Antibody variants against a HicA family toxin

The surface this antibody Fv covers, on a HicA family addiction module toxin from Cyanophyceae, runs from a helix bearing positive charges, across strands with exposed nonpolar side chains, to an acidic loop. None of these antibodies has been made or assayed, and all structures and outcomes are computed predictions.

Target sequence: MPKLPRISGSEAVKALGRMGFYLDRQTGSHAVLKKPLVNESEEPCGEVVCVVPLHRELKTGTLAGVLKQAQVNPEEFISNL

Starting design: VH: QVQLQESGPGLVKPSETLSLTCTVSGFSISRYFLHWVRQAPGKGLEWLGVILSNGFTKYNTPFTSRLTISVDTSKNQFSLKLSSVTAADTAVYYCARSRGMPSGHWGQGTLVTVSS VL: EIVLTQSPDFQSVTPKEKVTITCRASQSLLADLHWYQQKPDQSPKLLIKHDSELASGIPSRFSGSGSGTDFTLTINSLEAEDAATYYCQQMSFFPVTFGQGTKLEIK

The two are predicted to dock like this:
Amino acid sequence: MPKLPRISGSEAVKALGRMGFYLDRQTGSHAVLKKPLVNESEEPCGEVVCVVPLHRELKTGTLAGVLKQAQVNPEEFISNL
Amino acid sequence: QVQLQESGPGLVKPSETLSLTCTVSGFSISRYFLHWVRQAPGKGLEWLGVILSNGFTKYNTPFTSRLTISVDTSKNQFSLKLSSVTAADTAVYYCARSRGMPSGHWGQGTLVTVSS
Amino acid sequence: EIVLTQSPDFQSVTPKEKVTITCRASQSLLADLHWYQQKPDQSPKLLIKHDSELASGIPSRFSGSGSGTDFTLTINSLEAEDAATYYCQQMSFFPVTFGQGTKLEIK
Repeated sequence: MPKLPRISGSEAVKALGRMGFYLDRQTGSHAVLKKPLVNESEEPCGEVVCVVPLHRELKTGTLAGVLKQAQVNPEEFISNL
Repeated sequence: QVQLQESGPGLVKPSETLSLTCTVSGFSISRYFLHWVRQAPGKGLEWLGVILSNGFTKYNTPFTSRLTISVDTSKNQFSLKLSSVTAADTAVYYCARSRGMPSGHWGQGTLVTVSS
Repeated sequence: EIVLTQSPDFQSVTPKEKVTITCRASQSLLADLHWYQQKPDQSPKLLIKHDSELASGIPSRFSGSGSGTDFTLTINSLEAEDAATYYCQQMSFFPVTFGQGTKLEIK
């Protein structure tokens, strides 16, 4: 796991959007994001869901948890900041 | 070289189905969101819908009952069918791709006229 | 659905002047806002992605700024080839939506 930066919830949402997540809804101080899963078959394969707290600064442990829930490669996420 | 190209009939009769195909080259369609956007003469851009190769689709609300977007990965093509067309469906139709980024690659567009 | 409202609808401008086009969203955007240029009989061309990042090959006289509900496209020193219609776009919320467009003409 690369060293994660201290970023805002909004910056995390923008980076995940660049990785194919769309905003499903905002509930209070959290954003619910979904990404359609892509596979080599033509069958629907569901969506990944993650929840991003909209804090001015996310602790790196919180961001790591978001990335794990999102099932994204942390190095790829950082390249999208 | 990334290219997208729309094809299909330029004239469609009212009440019939508008059918277009986007043929792509220079990339695998399995990696991208594939969009249809249209523009009525003298009007703005209107998003119609999107597909992924796995069957994920979203359609713009006014079109949910009339619009079908499909993909054929073996031909590197995706297509649009819009049923029950009227003169209001006369437009230039564009295909485009995206992947976490706004679309930087659009087809050149094809005009479809709905007329008797 | 997020409505994007651009201002002005039309502007006649002189070369070398600074041009400002605004885009207002009907609710706060968490996702990035994008800008396109469209010339007559051409497909839209991406100018600005993610509020302020220039797309590949776009001259530095173009810039974008803003956040939340209010966004701006600026052409710092207008060139004759910049006569076109400009659209803002959001694509993080389905349905994807565009502003109604701003047409720039050269005096």

Residues are numbered sequentially along each chain, without an antibody numbering scheme. Each step edits the running best, initially the starting design, and is compared with it.

Problem 1. What follows from combining heavy-chain S53N in CDR-H2 with light-chain L30Y in CDR-L1?

Solution. The variant ranks far worse and is dropped. Beforehand, heavy-chain Ser53 only grazes target Asn39 and Glu42, while light-chain Leu30 rests against target Val13. Afterward the antibody cannot be placed reliably. Tyrosine may be too bulky here, but the two edits cannot be separated.

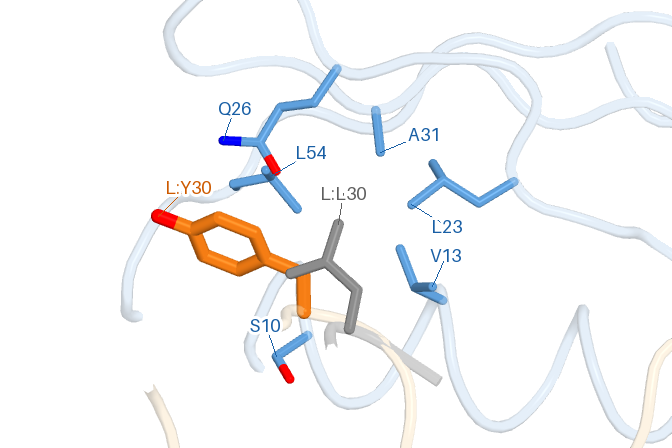
Light-chain L30Y is shown with the old side chain gray, the new one orange and target residues, including Val13, Leu23 and Leu54, blue. In every panel, a dashed line is a polar contact in that particular model; the text follows the consensus of the predictions, so the two can differ.

Problem 2. How does heavy-chain N54D in CDR-H2 fare?

Solution. Predicted binding is greatly reduced, so asparagine stays. Heavy-chain Asn54 hydrogen-bonds to the backbone of target Leu37, whereas the variant yields no dependable complex. Aspartate's side chain cannot donate a hydrogen bond, and its charge probably suits the nearby acidic loop poorly.

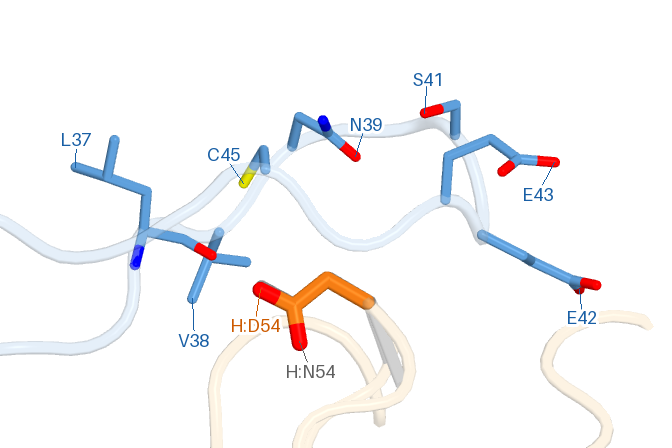
Heavy-chain N54D is overlaid on the earlier pose near target Leu37, Glu42 and Glu43.

Problem 3. What happens when heavy-chain F33T in CDR-H1 accompanies light-chain L30Y?

Solution. This pair is predicted to be very harmful and is set aside. It removes the heavy-chain ring lying against target Pro36 and replaces the light-chain leucine beside target Val13. Disrupted nonpolar packing at either site could be responsible, though the new arrangement is too uncertain to read.

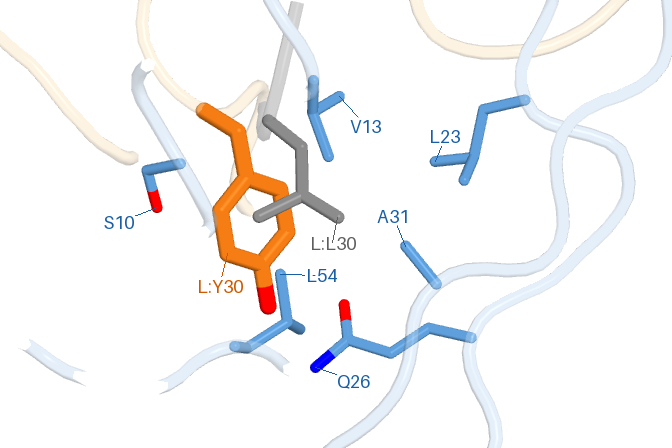
Light-chain L30Y is overlaid on the earlier pose near target Val13, Leu23 and Leu54.

Problem 4. Where does light-chain F93S/F94P in CDR-L3 rank?

Solution. It ranks far worse, and both phenylalanines remain. Light-chain Phe93 covers target Leu23, and light-chain Phe94 meets target Tyr22. Without them, no trustworthy placement emerges. The smaller replacements presumably leave this strand uncovered, and proline may also reshape the antibody loop.

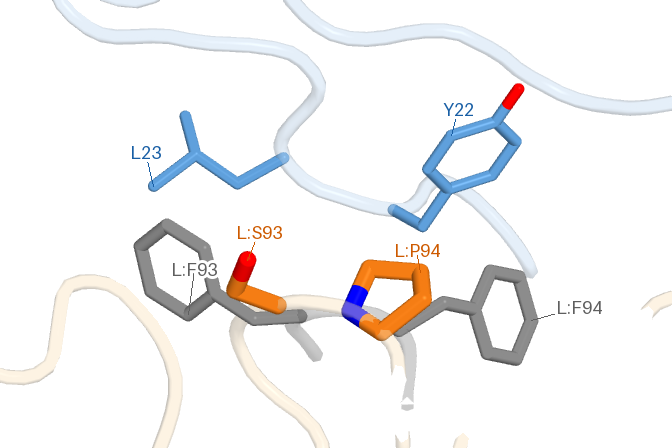
Light-chain F93S/F94P is overlaid on the earlier pose beside target Tyr22 and Leu23.

Problem 5. What is the effect of heavy-chain R99K in CDR-H3?

Solution. Predicted binding is improved, making this the running best. The arginine has no consistent target contact, and the lysine only brushes target Arg18. The edit keeps the positive charge on a smaller group, but the contacts do not explain the gain.

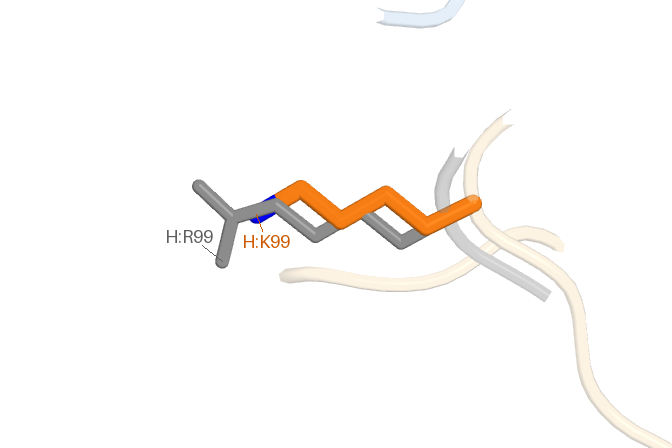
Heavy-chain R99K is shown with no target residue near enough to draw.

Problem 6. How does light-chain A31I in CDR-L1 compare?

Solution. Predicted binding is essentially unchanged, and the edit is not carried forward. Alanine grazes target Lys14, while isoleucine reaches target Gly17 and Leu23. Light-chain Leu30 gains contact with target Val13, but heavy-chain framework Thr73 loses its hydrogen bond to target Glu42. These changes may cancel out.

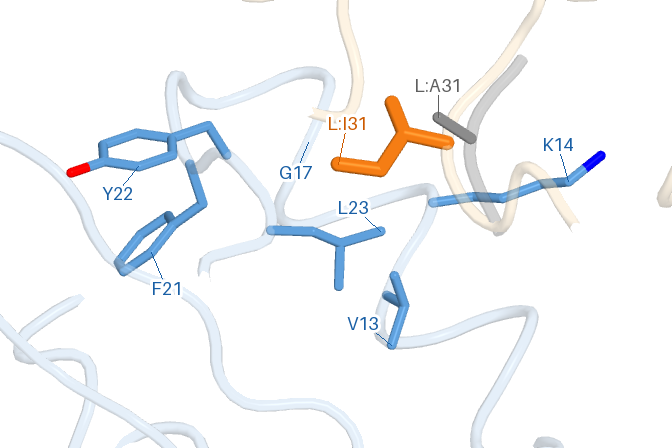
Light-chain A31I appears with target Lys14, Gly17 and Leu23.

Problem 7. What results from heavy-chain N54D together with light-chain M91Q in CDR-L3?

Solution. The combination ranks far worse and is discarded. Heavy-chain Asp54 touches target Val38 and Pro44 but lacks asparagine's hydrogen bond to the target Leu37 backbone. Light-chain position 91 has no stable target contact either way. Elsewhere, heavy-chain Ser30 meets target Glu42, and light-chain Leu30 leaves target Leu23. Step 2 suggests that the aspartate alone could account for the decline.

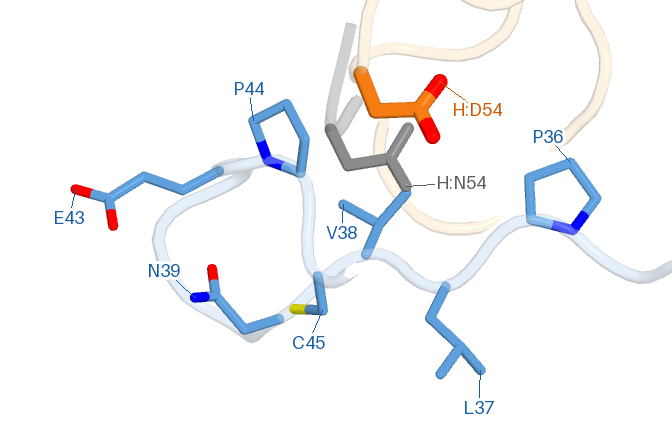
Heavy-chain N54D appears with target Leu37, Val38 and Pro44.

Problem 8. What does light-chain L30D do?

Solution. It sharply reduces predicted binding, so leucine is retained. In the running best, light-chain Leu30 nestles against target Leu23 and Leu54; the variant has no reliable bound arrangement. Burying a charge among these leucines would likely be costly.

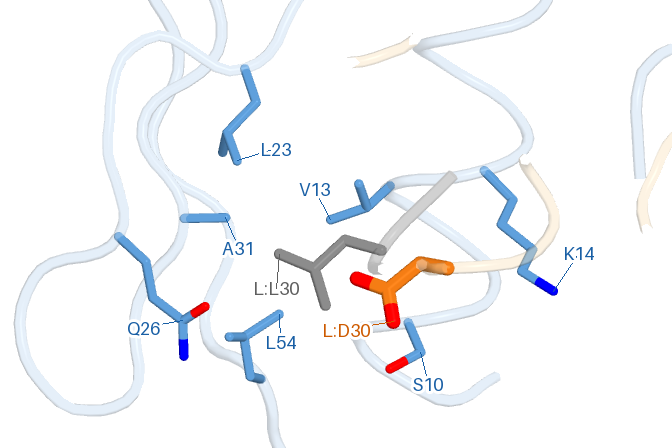
Light-chain L30D is overlaid on the earlier pose near target Val13, Leu23 and Leu54.

Problem 9. How do heavy-chain L52I in CDR-H2 and light-chain F94Y fare together?

Solution. They are predicted to be harmful and are not kept. Heavy-chain Leu52 spans target Pro36 and Val38, whereas isoleucine, branching nearer the backbone, reaches only the proline. Light-chain Tyr94 preserves the contact with target Tyr22, and light-chain Leu30 gains target Val13. Either the lost packing or the added hydroxyl may be responsible.

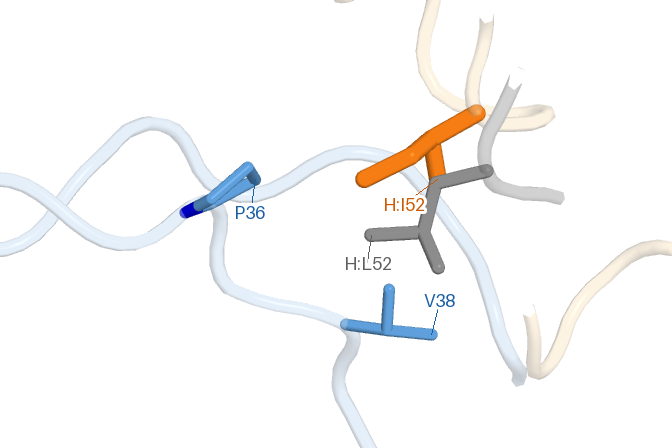
Heavy-chain L52I appears with target Pro36 and Val38.

Problem 10. What follows from heavy-chain P102D in CDR-H3 with light-chain E53T in CDR-L2?

Solution. Predicted binding is greatly improved, and both edits enter the running best. Heavy-chain Asp102 lies against target Arg18, where proline had no lasting contact. Light-chain position 53 holds no steady contact before or after. An acid plausibly suits the positive helix, although no salt bridge is modelled for it and neither edit is tested alone.

The antibody also shifts. Heavy-chain Ser28 and Ser30 now hydrogen-bond to target Glu42 in place of heavy-chain Thr73, and heavy-chain Phe33 gains target Tyr22. Heavy-chain Asn54 gives up its bond to target Leu37, and heavy-chain Phe56 leaves target Pro36.

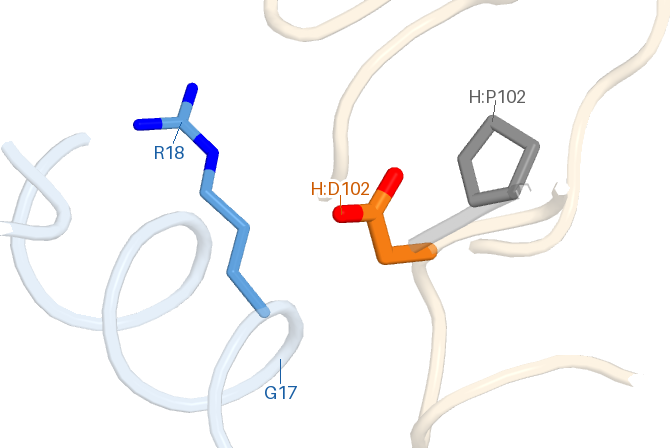
Heavy-chain P102D appears near target Gly17 and Arg18, with the old binder overlaid on the new pose.

Problem 11. Where does heavy-chain S30E in CDR-H1 rank?

Solution. It ranks far worse, so serine stays. The serine hydrogen-bonds to target Glu42 and sits against it, while glutamate brings a like charge close, probably causing repulsion. Heavy-chain Ser28 also loses its bond to that residue. Heavy-chain Asn54 trades target Pro36 for the Leu37 backbone and heavy-chain Phe56 regains target Pro36, apparently without compensating.

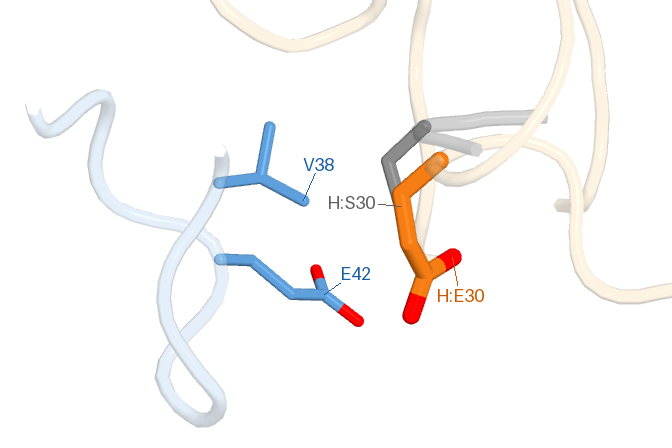
Heavy-chain S30E appears with target Val38 and Glu42.

Problem 12. What is the effect of heavy-chain N54R/D102L?

Solution. Predicted binding is reduced, and the running best stands. Heavy-chain position 54 exchanges packing against target Pro36 for a salt bridge with target Glu43, while heavy-chain position 102 loses target Arg18. Heavy-chain Leu52 and Phe56 gain target Val38 and Pro36, respectively. However, heavy-chain Phe33 leaves target Tyr22, heavy-chain Lys99 leaves target Met19, and heavy-chain Met101 loses its backbone hydrogen bond to target Phe21. These losses seem to outweigh the new salt bridge, though neither edit can be singled out.

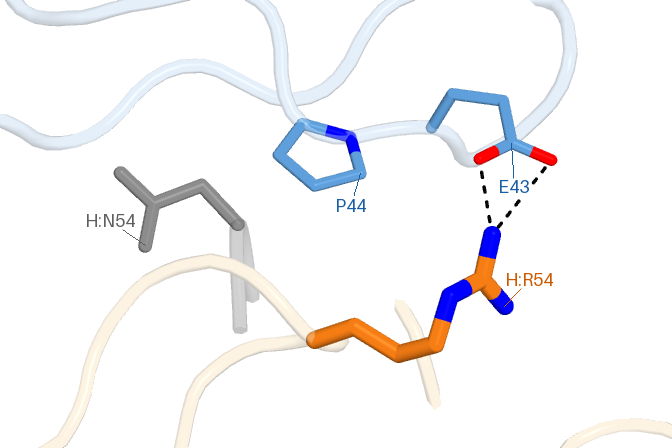
Heavy-chain N54R appears near target Glu43 and Pro44, with the old binder overlaid on the new pose.

Problem 13. How does heavy-chain S28R in CDR-H1 with light-chain D32K in CDR-L1 compare?

Solution. The pair is predicted to be very harmful and is dropped. Heavy-chain Ser28 hydrogen-bonds to target Glu42, while light-chain Asp32 touches target Lys14 and forms a salt bridge with target Arg18. The variant cannot be positioned with confidence. Lysine facing two positive residues is a likely cause, though the bulky arginine may contribute.

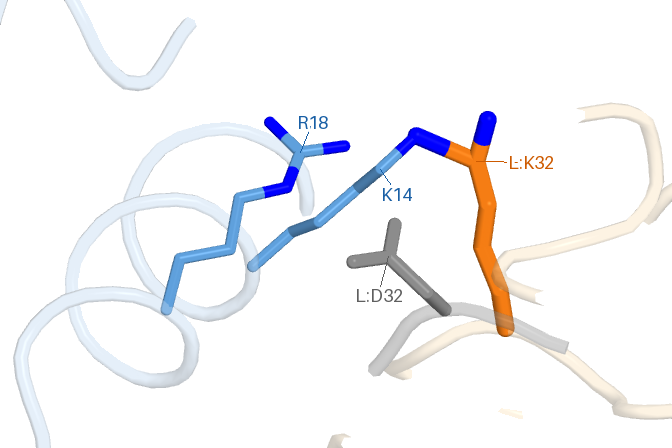
Light-chain D32K appears with target Lys14 and Arg18.

Problem 14. What results from heavy-chain G104F in CDR-H3 with light-chain V96Y in CDR-L3?

Solution. The variant ranks better and becomes the running best. Neither original residue contacts the target consistently, nor does heavy-chain Phe104. Light-chain Tyr96 just reaches target Tyr22, and light-chain Phe93 gains target Gln26. The added rings might steady the antibody loops, but these sparse contacts leave the cause open.

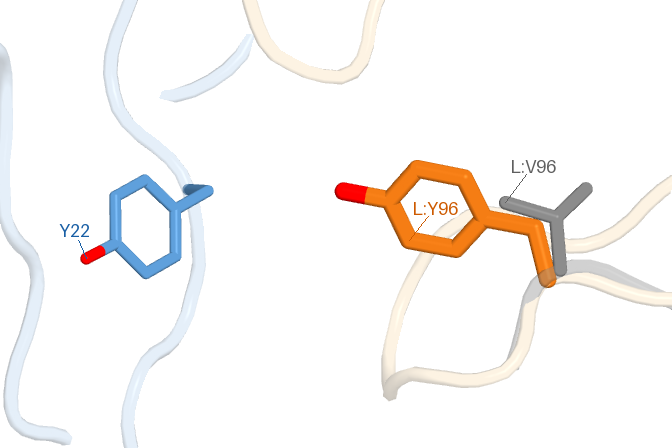
Light-chain V96Y appears with target Tyr22.

Problem 15. What does heavy-chain M101H in CDR-H3 do?

Solution. It reduces predicted binding, so methionine remains. Heavy-chain Met101 lies across target Gly17, Phe21, Tyr22 and Leu23, with backbone-to-backbone hydrogen bonds to the first two. Histidine keeps only the bond and packing with target Gly17. A flexible nonpolar chain probably fits between helix and strand better than a rigid polar ring.

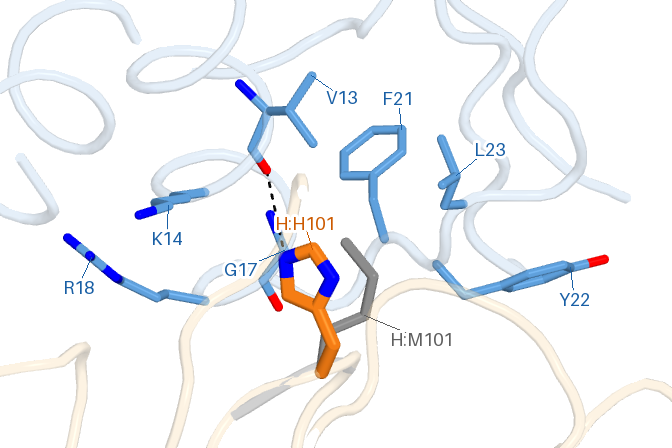
Heavy-chain M101H appears with target Gly17, Phe21, Tyr22 and Leu23.

The overall best comes from step 14 and carries heavy-chain R99K/P102D/G104F and light-chain E53T/V96Y. It ranks far better than the start, and its interface is confidently predicted.

Final design: VH: QVQLQESGPGLVKPSETLSLTCTVSGFSISRYFLHWVRQAPGKGLEWLGVILSNGFTKYNTPFTSRLTISVDTSKNQFSLKLSSVTAADTAVYYCARSKGMDSFHWGQGTLVTVSS VL: EIVLTQSPDFQSVTPKEKVTITCRASQSLLADLHWYQQKPDQSPKLLIKHDSTLASGIPSRFSGSGSGTDFTLTINSLEAEDAATYYCQQMSFFPYTFGQGTKLEIK

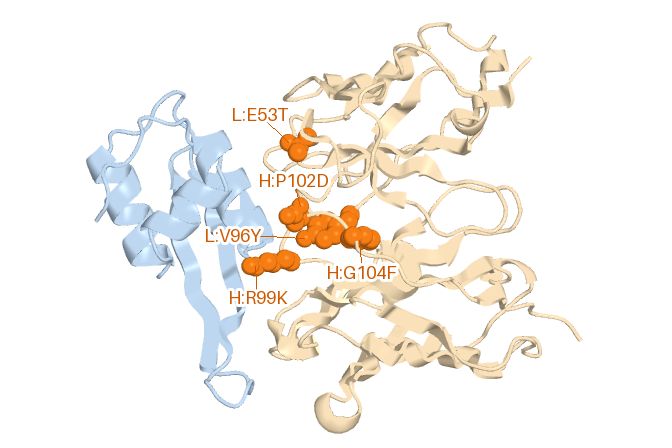
The final complex shows the target in pale blue and the binder in pale orange, with side chains that differ from the start as orange spheres.

Against the target's helix, the predictions favor acidic side chains. Light-chain Asp32 and Asp51 form salt bridges with target Arg18 and Lys14, respectively, while heavy-chain Asp102 and light-chain His50 also lie against that arginine.

Across the middle, they favor nonpolar and aromatic coverage: heavy-chain Met101 between helix and strand, light-chain Leu30 and Phe93 on target Leu23, light-chain Phe94 on target Tyr22, and heavy-chain Phe33 and Leu52 on target Tyr22 and Pro36. Toward the acidic loop, they favor small hydrogen-bond donors at heavy-chain positions 28 and 30 and neutral heavy-chain Asn54, with heavy-chain Arg31 pairing with target Glu42.

The predictions disfavor acids at heavy-chain positions 30 and 54 or light-chain position 30, and histidine at heavy-chain position 101. Paired edits also argue, less directly, against removing the interface phenylalanines, putting tyrosine at light-chain position 30, or facing the positive helix with lysine at light-chain position 32.